Mutating an antibody Fv against Bacillus subtilis YhcF

Target, the uncharacterized HTH-type transcriptional regulator YhcF: MDNQFQSSKPIYLQIADQIFYRLVRKELLPGDKLPSVREMAIQTKVNPNTIQRTYSEMERLGIVETRRGQGTFIAEKAEIVDELKDKLTREVLEGFVKQMKELGLTKEEMLEGIKTFTEGG

Starting Fv, with VH and VL each numbered sequentially: VH: QVQLVQSGAEVKKPGASVKVSCKASGYKFISYSINWVRQATGQGLEWMGWMRPFSGKTGYAQKFQGRVTMTRNTSISTAYMELSSLRSEDTAVYYCARFRLSLSFETVERTEVWGQGTTVTVSS VL: QSVLTQPPSVSAAPGQKVTISCSGSSSNIGRLSVYWYQQLPGTAPKLLIYSNKYRASGIPDRFSGSKSGTSATLGITGLQTGDEADYYCGTYDSSLNGYFVFGGGTKLTVL

Predicted structure:
């Protein structure tokens, strides 16, 4: 796995976001086993300590559960994928709305722009 | 300060419906699920379901499926729980809560918040 | 009745230690995070412990949580009369579509 990391955001958060996108895209499912810390470090070319921090934070938030002798698994919570999808969608919308307001667009102009742009697609 | 303020006590007859409101303040209402929990007098806590304000999506405990509807009005940051076909065993205090289950590492709200509770009494 | 079984009551003297157990199954505690709540008389519940062992904000370190296999434990040391309350465990359960469930509750009396 060849990853490009932004300098403005901690690497462990960017790794967590990659896992979240895979869950939202259904490339990874609740109950699935994540790669070991070592395997993920190799795949992402990231220090194993950073992967360990990522997994530990995800466990603290209840996103994963570590099962001794078996590894780290995505939690089987009913709303986990929907919560992640909502979170990621809101972050994109917040950025979009902020940038459009900086350009002087009204709410109506934002809605019309999205409609026009997506119709061409 | 994060708050959840619920509507007042209700007295209902069997077969009626009740709709409890839960007004949020001090945080971005659309960013976090609202859970509903009830407690009959002298009994334990009973989880009823969650509602996601952003999408309106819900998940209901099997016991309440078909009788409960959880909704919201995002313009006034208010969640609602409606329970229909009331029976005497539905007499309870009903709580709304924002559970700590946020998935953001950076700006995740650090506390779980509960409303003050709404007493619903079902009697003939 | 709940898929999570707690003792109905426990008691201990001020200054002592008490533990409150929560027994579940492989579909809940065995694979999903455990939460603990305190409910003081006449009040809404308050989160004490989340994700098995982490204390919620403002909770003193004399409260602790752990789990082993399909059982979880809330530990309270240095008991105070103000700890007299009902205590609930909670978790998600894969056999209940991944929805949340509370234990039956444990009444703690401080003698």

All structures and binding effects here are computed, not measured.

1. The first candidate combines VH I30T/R52N with VL S33N. On the target, VH Ile30 touches Arg90, VH Arg52 forms salt bridges with Glu79 and Asp86, and VL Ser33 hydrogen-bonds to Glu65. When introduced, these mutations greatly impair predicted binding. No reliable pose emerges, possibly because neutral asparagine cannot replace arginine's charge pairing.

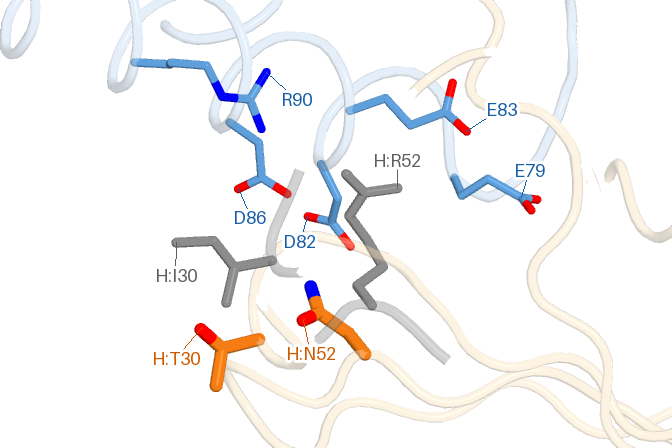
VH I30T/R52N near target Glu79, Asp86 and Arg90, with old side chains gray, new ones orange and target residues blue. Here and below, any dashes link polar atoms that lie close in one sampled model; a bond that most other predictions lack is treated as absent in the text.

2. VL R31Y/Y50D replaces an arginine paired with target Glu76, though close to Arg67, and a tyrosine lying against Arg60. The model predicts weaker binding. VL Tyr31 meets target Arg67, but VL Asp50 finds no stable partner. VH Ser33 and Arg52 lose their bonds to target Glu79, which may contribute.

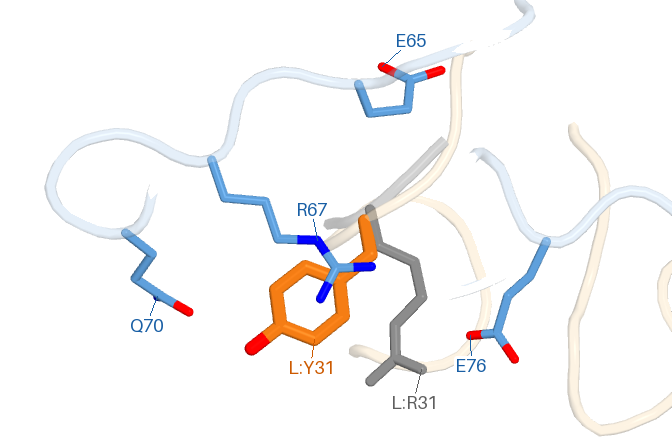
VL R31Y near target Arg67 and Glu76.

3. VH S31D and VL L32N replace a serine grazing target Arg90 and a leucine touching Ala75 and Glu76. The takeaway is that predicted binding improves, making this the running best. VH Asp31 forms a salt bridge with target Arg90, and VL Asn32 hydrogen-bonds to the target's Glu76 backbone. Either polar match could explain the gain.

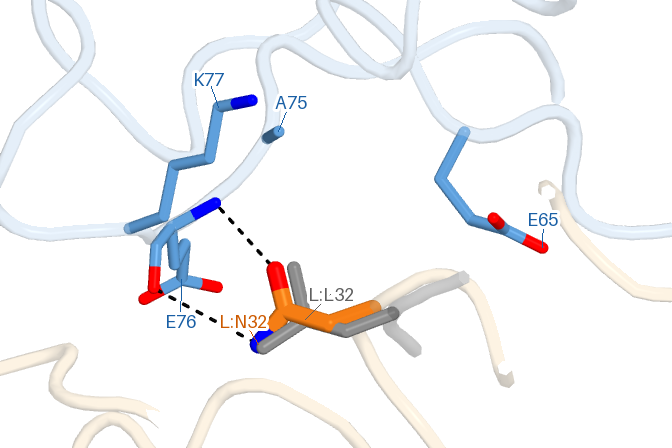
VL L32N near target Ala75 and Glu76.

4. VH T107D and VL N97G alter a threonine without lasting target contact and an asparagine brushing target Ala78. This candidate likely ranks alongside the running best, which stays. VH Asp107 only grazes target Arg60, as VL Gly97 does Ala78, probably too lightly to matter.

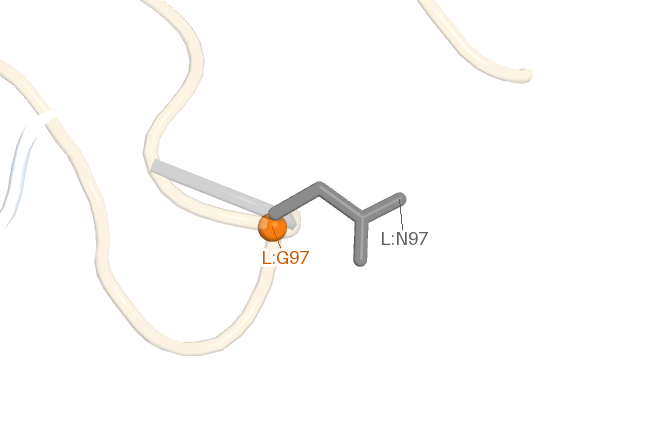
VL N97G, with no target residue close enough to draw.

5. VH L103W and VL N52Y replace a leucine against target Glu83 and Lys87 and an asparagine bonded to Glu65. The change seems to do nothing for predicted binding and is dropped. VH Trp103 adds target Leu84, while VL Tyr52 bonds to Glu59 instead of Glu65, so gains and losses may cancel.

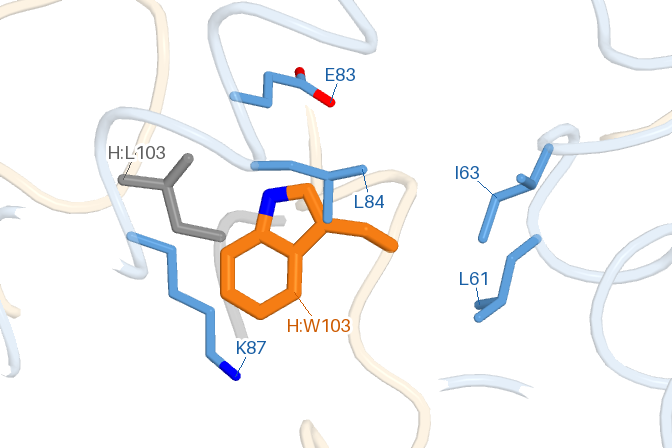
VH L103W near target Glu83, Leu84 and Lys87, with the old binder overlaid on the new pose.

6. VH R110G joins VL N32L/N97G. The arginine has no stable target contact, while the asparagines respectively bond to target Glu76 and brush Ala78. Together the mutations leave predicted binding about level and are not kept. VL Leu32 trades the hydrogen bond for contact with target Ala75, suggesting that bond is dispensable.

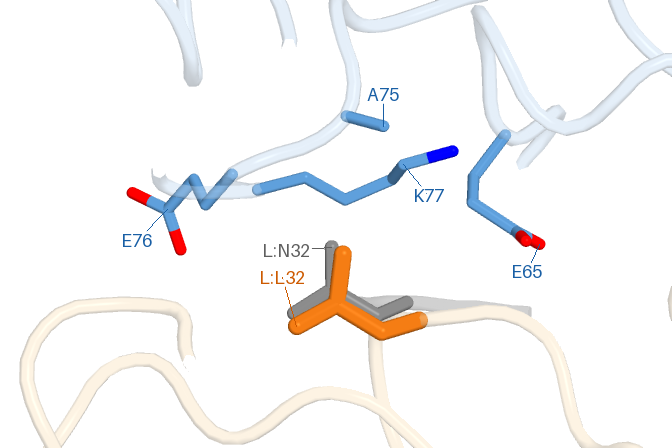
VL N32L near target Ala75 and Glu76.

7. VH L103I and VL N97G change the leucine on target Glu83 and Lys87 and the asparagine skimming Ala78. The model gives slightly improved binding, and both carry forward. VH Ile103 also reaches target Phe20, Ile63 and Leu84, while VL Gly97 stays peripheral. Wider hydrophobic contact may help, though neither mutation is tested alone.

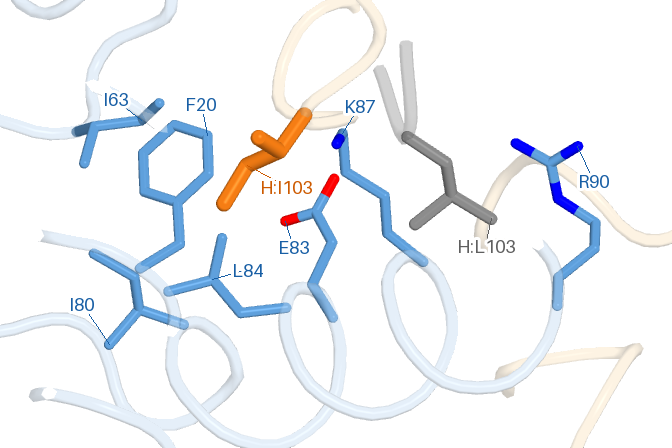
VH L103I near target Phe20, Ile63 and Leu84.

8. VH I103L/F105L changes that isoleucine and a phenylalanine resting on target Leu13, Ala16, Phe20 and Leu61. In short, predicted binding holds steady, and the running best stands. VH Leu103 keeps only target Glu83, but VH Leu105 covers much of the same nonpolar patch and adds Met58, which may be enough.

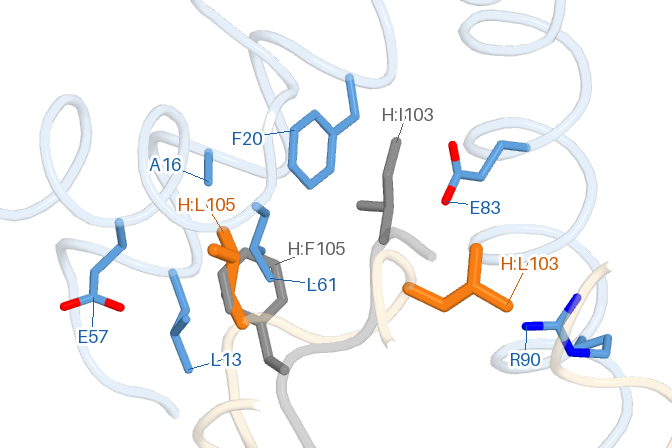
VH I103L/F105L near target Leu13, Phe20, Leu61 and Glu83.

9. VH F99W/I103L/T107D replaces two residues without steady target contact, plus the isoleucine touching target Phe20, Ile63, Glu83, Leu84 and Lys87. The candidate is predicted to rank above the running best and succeeds it. VH Leu103 keeps all but Phe20, VH Leu101 gains target Leu61, and neither VH Trp99 nor Asp107 holds a contact. Only F99W separates this from candidate 4, implicating the tryptophan, perhaps through shaping of CDR-H3.

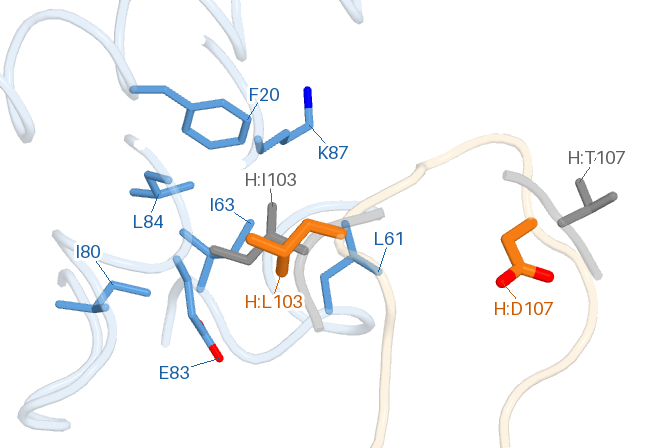
VH I103L/T107D with target Ile63, Glu83, Leu84 and Lys87.

10. VH R52Y/S55Y replaces the arginine now bridging target Glu79, Glu83 and Asp86, and a serine grazing Asp86. The change seems to hurt badly in the model. VH Tyr52 touches target Asp86 and bonds to Arg90, while VH Tyr55 meets Thr89. These contacts apparently cannot repay the lost salt bridges.

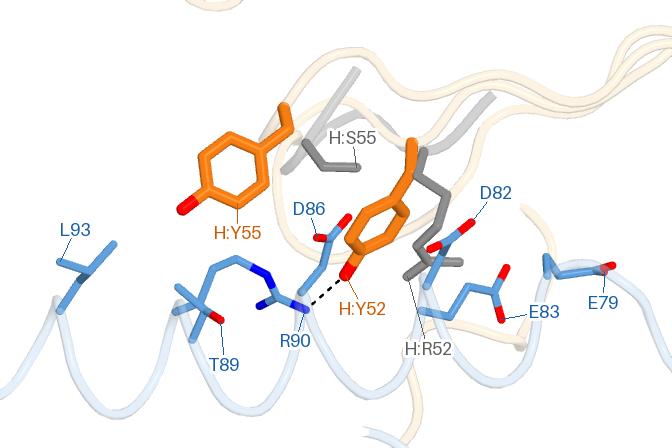
VH R52Y/S55Y near target Asp86, Thr89 and Arg90.

11. VH W50R/F54Q/L103W alters a tryptophan on target Glu79, a phenylalanine across Asp86, Thr89, Arg90 and Leu93, and the leucine by Ile63 and Leu84. Introducing them sharply impairs predicted binding. VH Arg50 pairs with target Glu79, but VH Ser33 and Arg52 lose it. VH Trp103 adds target Phe20, and VH Gln54 retains only Asp86. Since candidate 5 tolerates L103W, the other mutations are likelier causes.

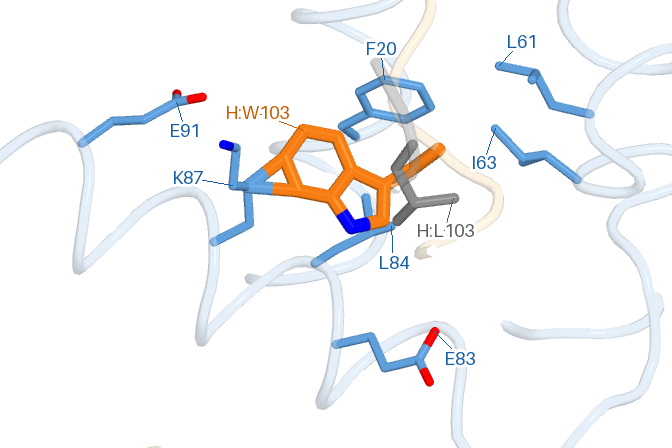
VH L103W near target Phe20, Ile63 and Leu84.

12. VH R52K and VL G98F change the arginine on the target's acidic helix and a glycine bonded backbone to backbone with target Ala78. The model returns much weaker binding. VL Phe98 keeps that bond and adds packing, but VH Lys52 bridges only to target Glu83. Lysine probably cannot span several carboxylates as arginine does, although the added ring may also cost something.

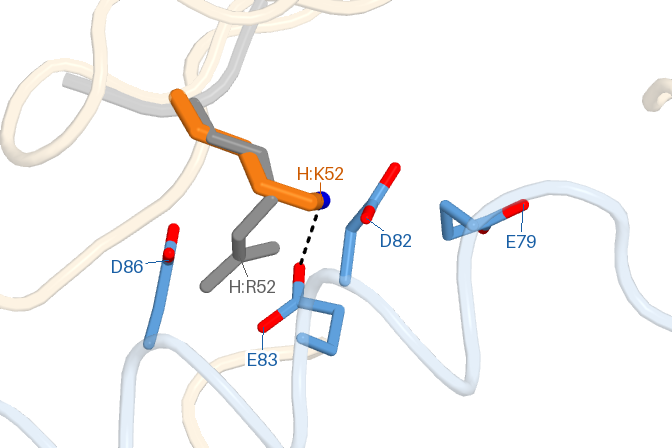
VH R52K near target Glu79, Asp82, Glu83 and Asp86.

13. VH F105Y and VL R31E/Y92W alter the phenylalanine in the target's nonpolar patch, the arginine against Arg67 and Glu76, and a tyrosine on Lys77. The upshot is that predicted binding deteriorates severely. Without a dependable pose, contacts cannot explain why, though burying a hydroxyl is one possible penalty.

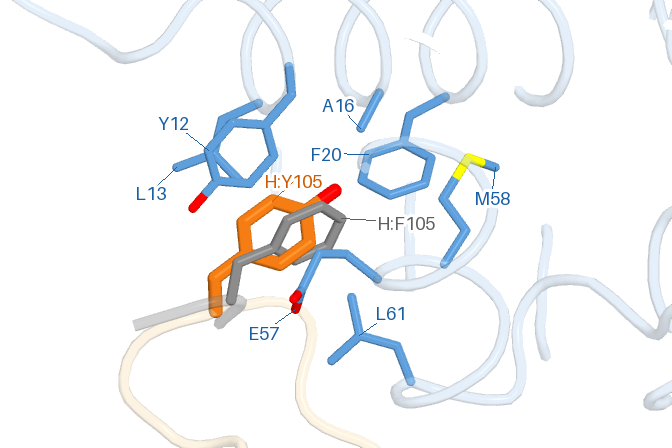
VH F105Y near target Leu13, Phe20 and Leu61.

14. VH R100M/L103I and VL N32L replace an arginine with no stable target partner, the leucine by target Ile63 and Leu84, and the asparagine bonded to Glu76. The candidate likely ranks level with the running best and is set aside. VH Met100 remains unengaged, VH Ile103 keeps leucine's contacts, and VL Leu32 rests on target Ala75 and Glu76, suggesting tolerant positions.

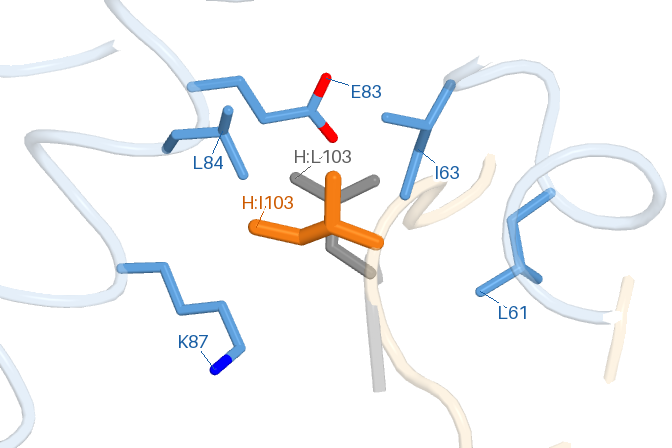
VH L103I near target Ile63, Leu84 and Lys87.

15. VH W50R and VL R31Y replace the tryptophan on target Glu79 and the arginine against Arg67 and Glu76. The change seems to hurt predicted binding. VL Tyr31 keeps both contacts. VH Arg50 again pairs with target Glu79 as VH Ser33 loses its bond there, so the new charge may disrupt an existing network.

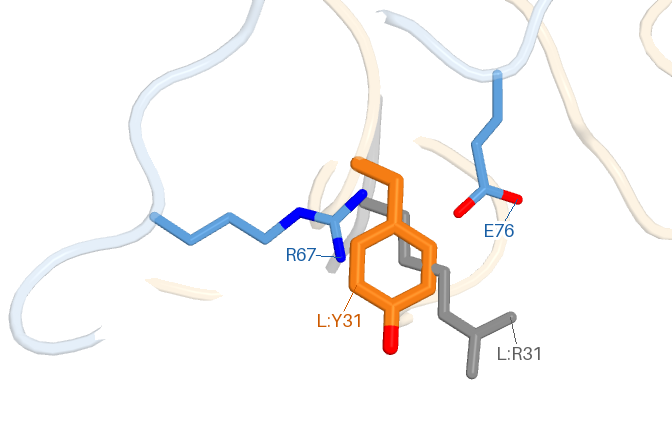
VL R31Y near target Arg67 and Glu76.

16. VH K28Y/S33N and VL G98Y change a lysine grazing target Glu94, the serine bonded to Glu79 and the glycine bonded to Ala78. In this binder, they greatly impair predicted binding. VH Tyr28 finds no lasting contact, VH Asn33 bonds to target Glu83, and VH Arg52 loses Glu79. VL Tyr98 keeps its backbone bond and adds packing. Releasing target Glu79 is a plausible cause, as is the extra bulk.

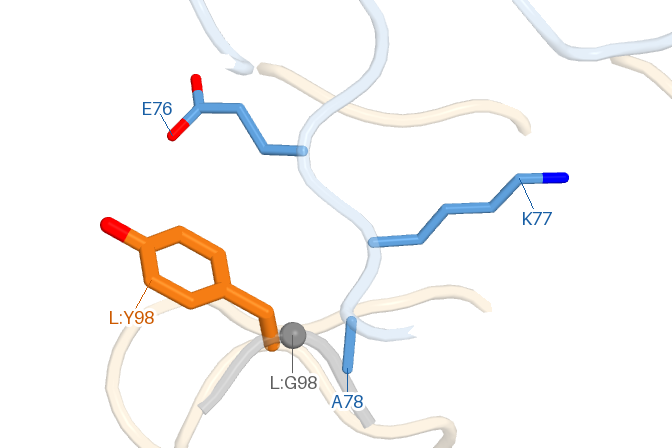
VL G98Y near target Glu76, Lys77 and Ala78.

Candidate 9 is the overall best, predicted to rank far above the start. It carries VH S31D/F99W/T107D and VL L32N/N97G.

Final sequence: VH: QVQLVQSGAEVKKPGASVKVSCKASGYKFIDYSINWVRQATGQGLEWMGWMRPFSGKTGYAQKFQGRVTMTRNTSISTAYMELSSLRSEDTAVYYCARWRLSLSFEDVERTEVWGQGTTVTVSS VL: QSVLTQPPSVSAAPGQKVTISCSGSSSNIGRNSVYWYQQLPGTAPKLLIYSNKYRASGIPDRFSGSKSGTSATLGITGLQTGDEADYYCGTYDSSLGGYFVFGGGTKLTVL

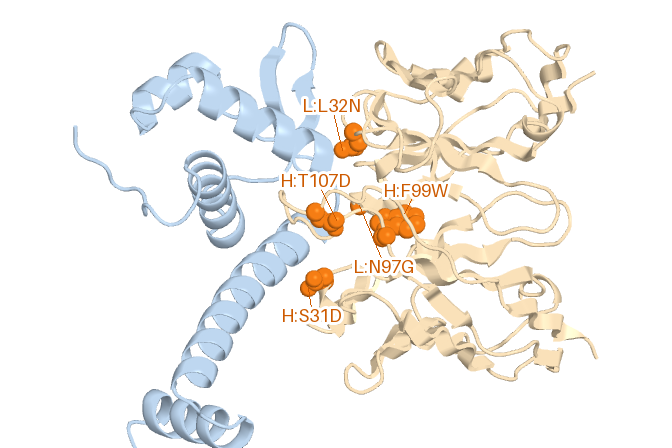
The final complex, with the target pale blue, the binder pale orange and side chains that differ from the start as orange spheres.

The predictions favor a binder that matches the charges along the target's acidic helix. VH Arg52 spans target Glu79, Glu83 and Asp86, VH Lys57 pairs with Asp82, and VH Asp31 meets the basic Arg90. Target Glu79 is also held by the small hydroxyl of VH Ser33 and the ring of VH Trp50. Every candidate seen to lose that serine's bond has weaker predicted binding.

They also favor nonpolar side chains nearby: VH Phe54 along the helix, leucine or isoleucine at VH 103, and phenylalanine, or possibly leucine, at VH 105 against target Leu13, Phe20 and Leu61. Tryptophan at VH 99 appears to help indirectly. VL Tyr50 and Tyr54 cover target Arg60, and VL Ser33, Asn52 and Lys67 supply polar partners for Glu65, while VL 32 accepts asparagine or leucine.

The predictions argue against replacing VH Arg52 or VL Arg31, placing arginine at VH 50, or putting an aromatic ring at VL 98. Each warning rests on combined mutations, so the individual costs remain uncertain.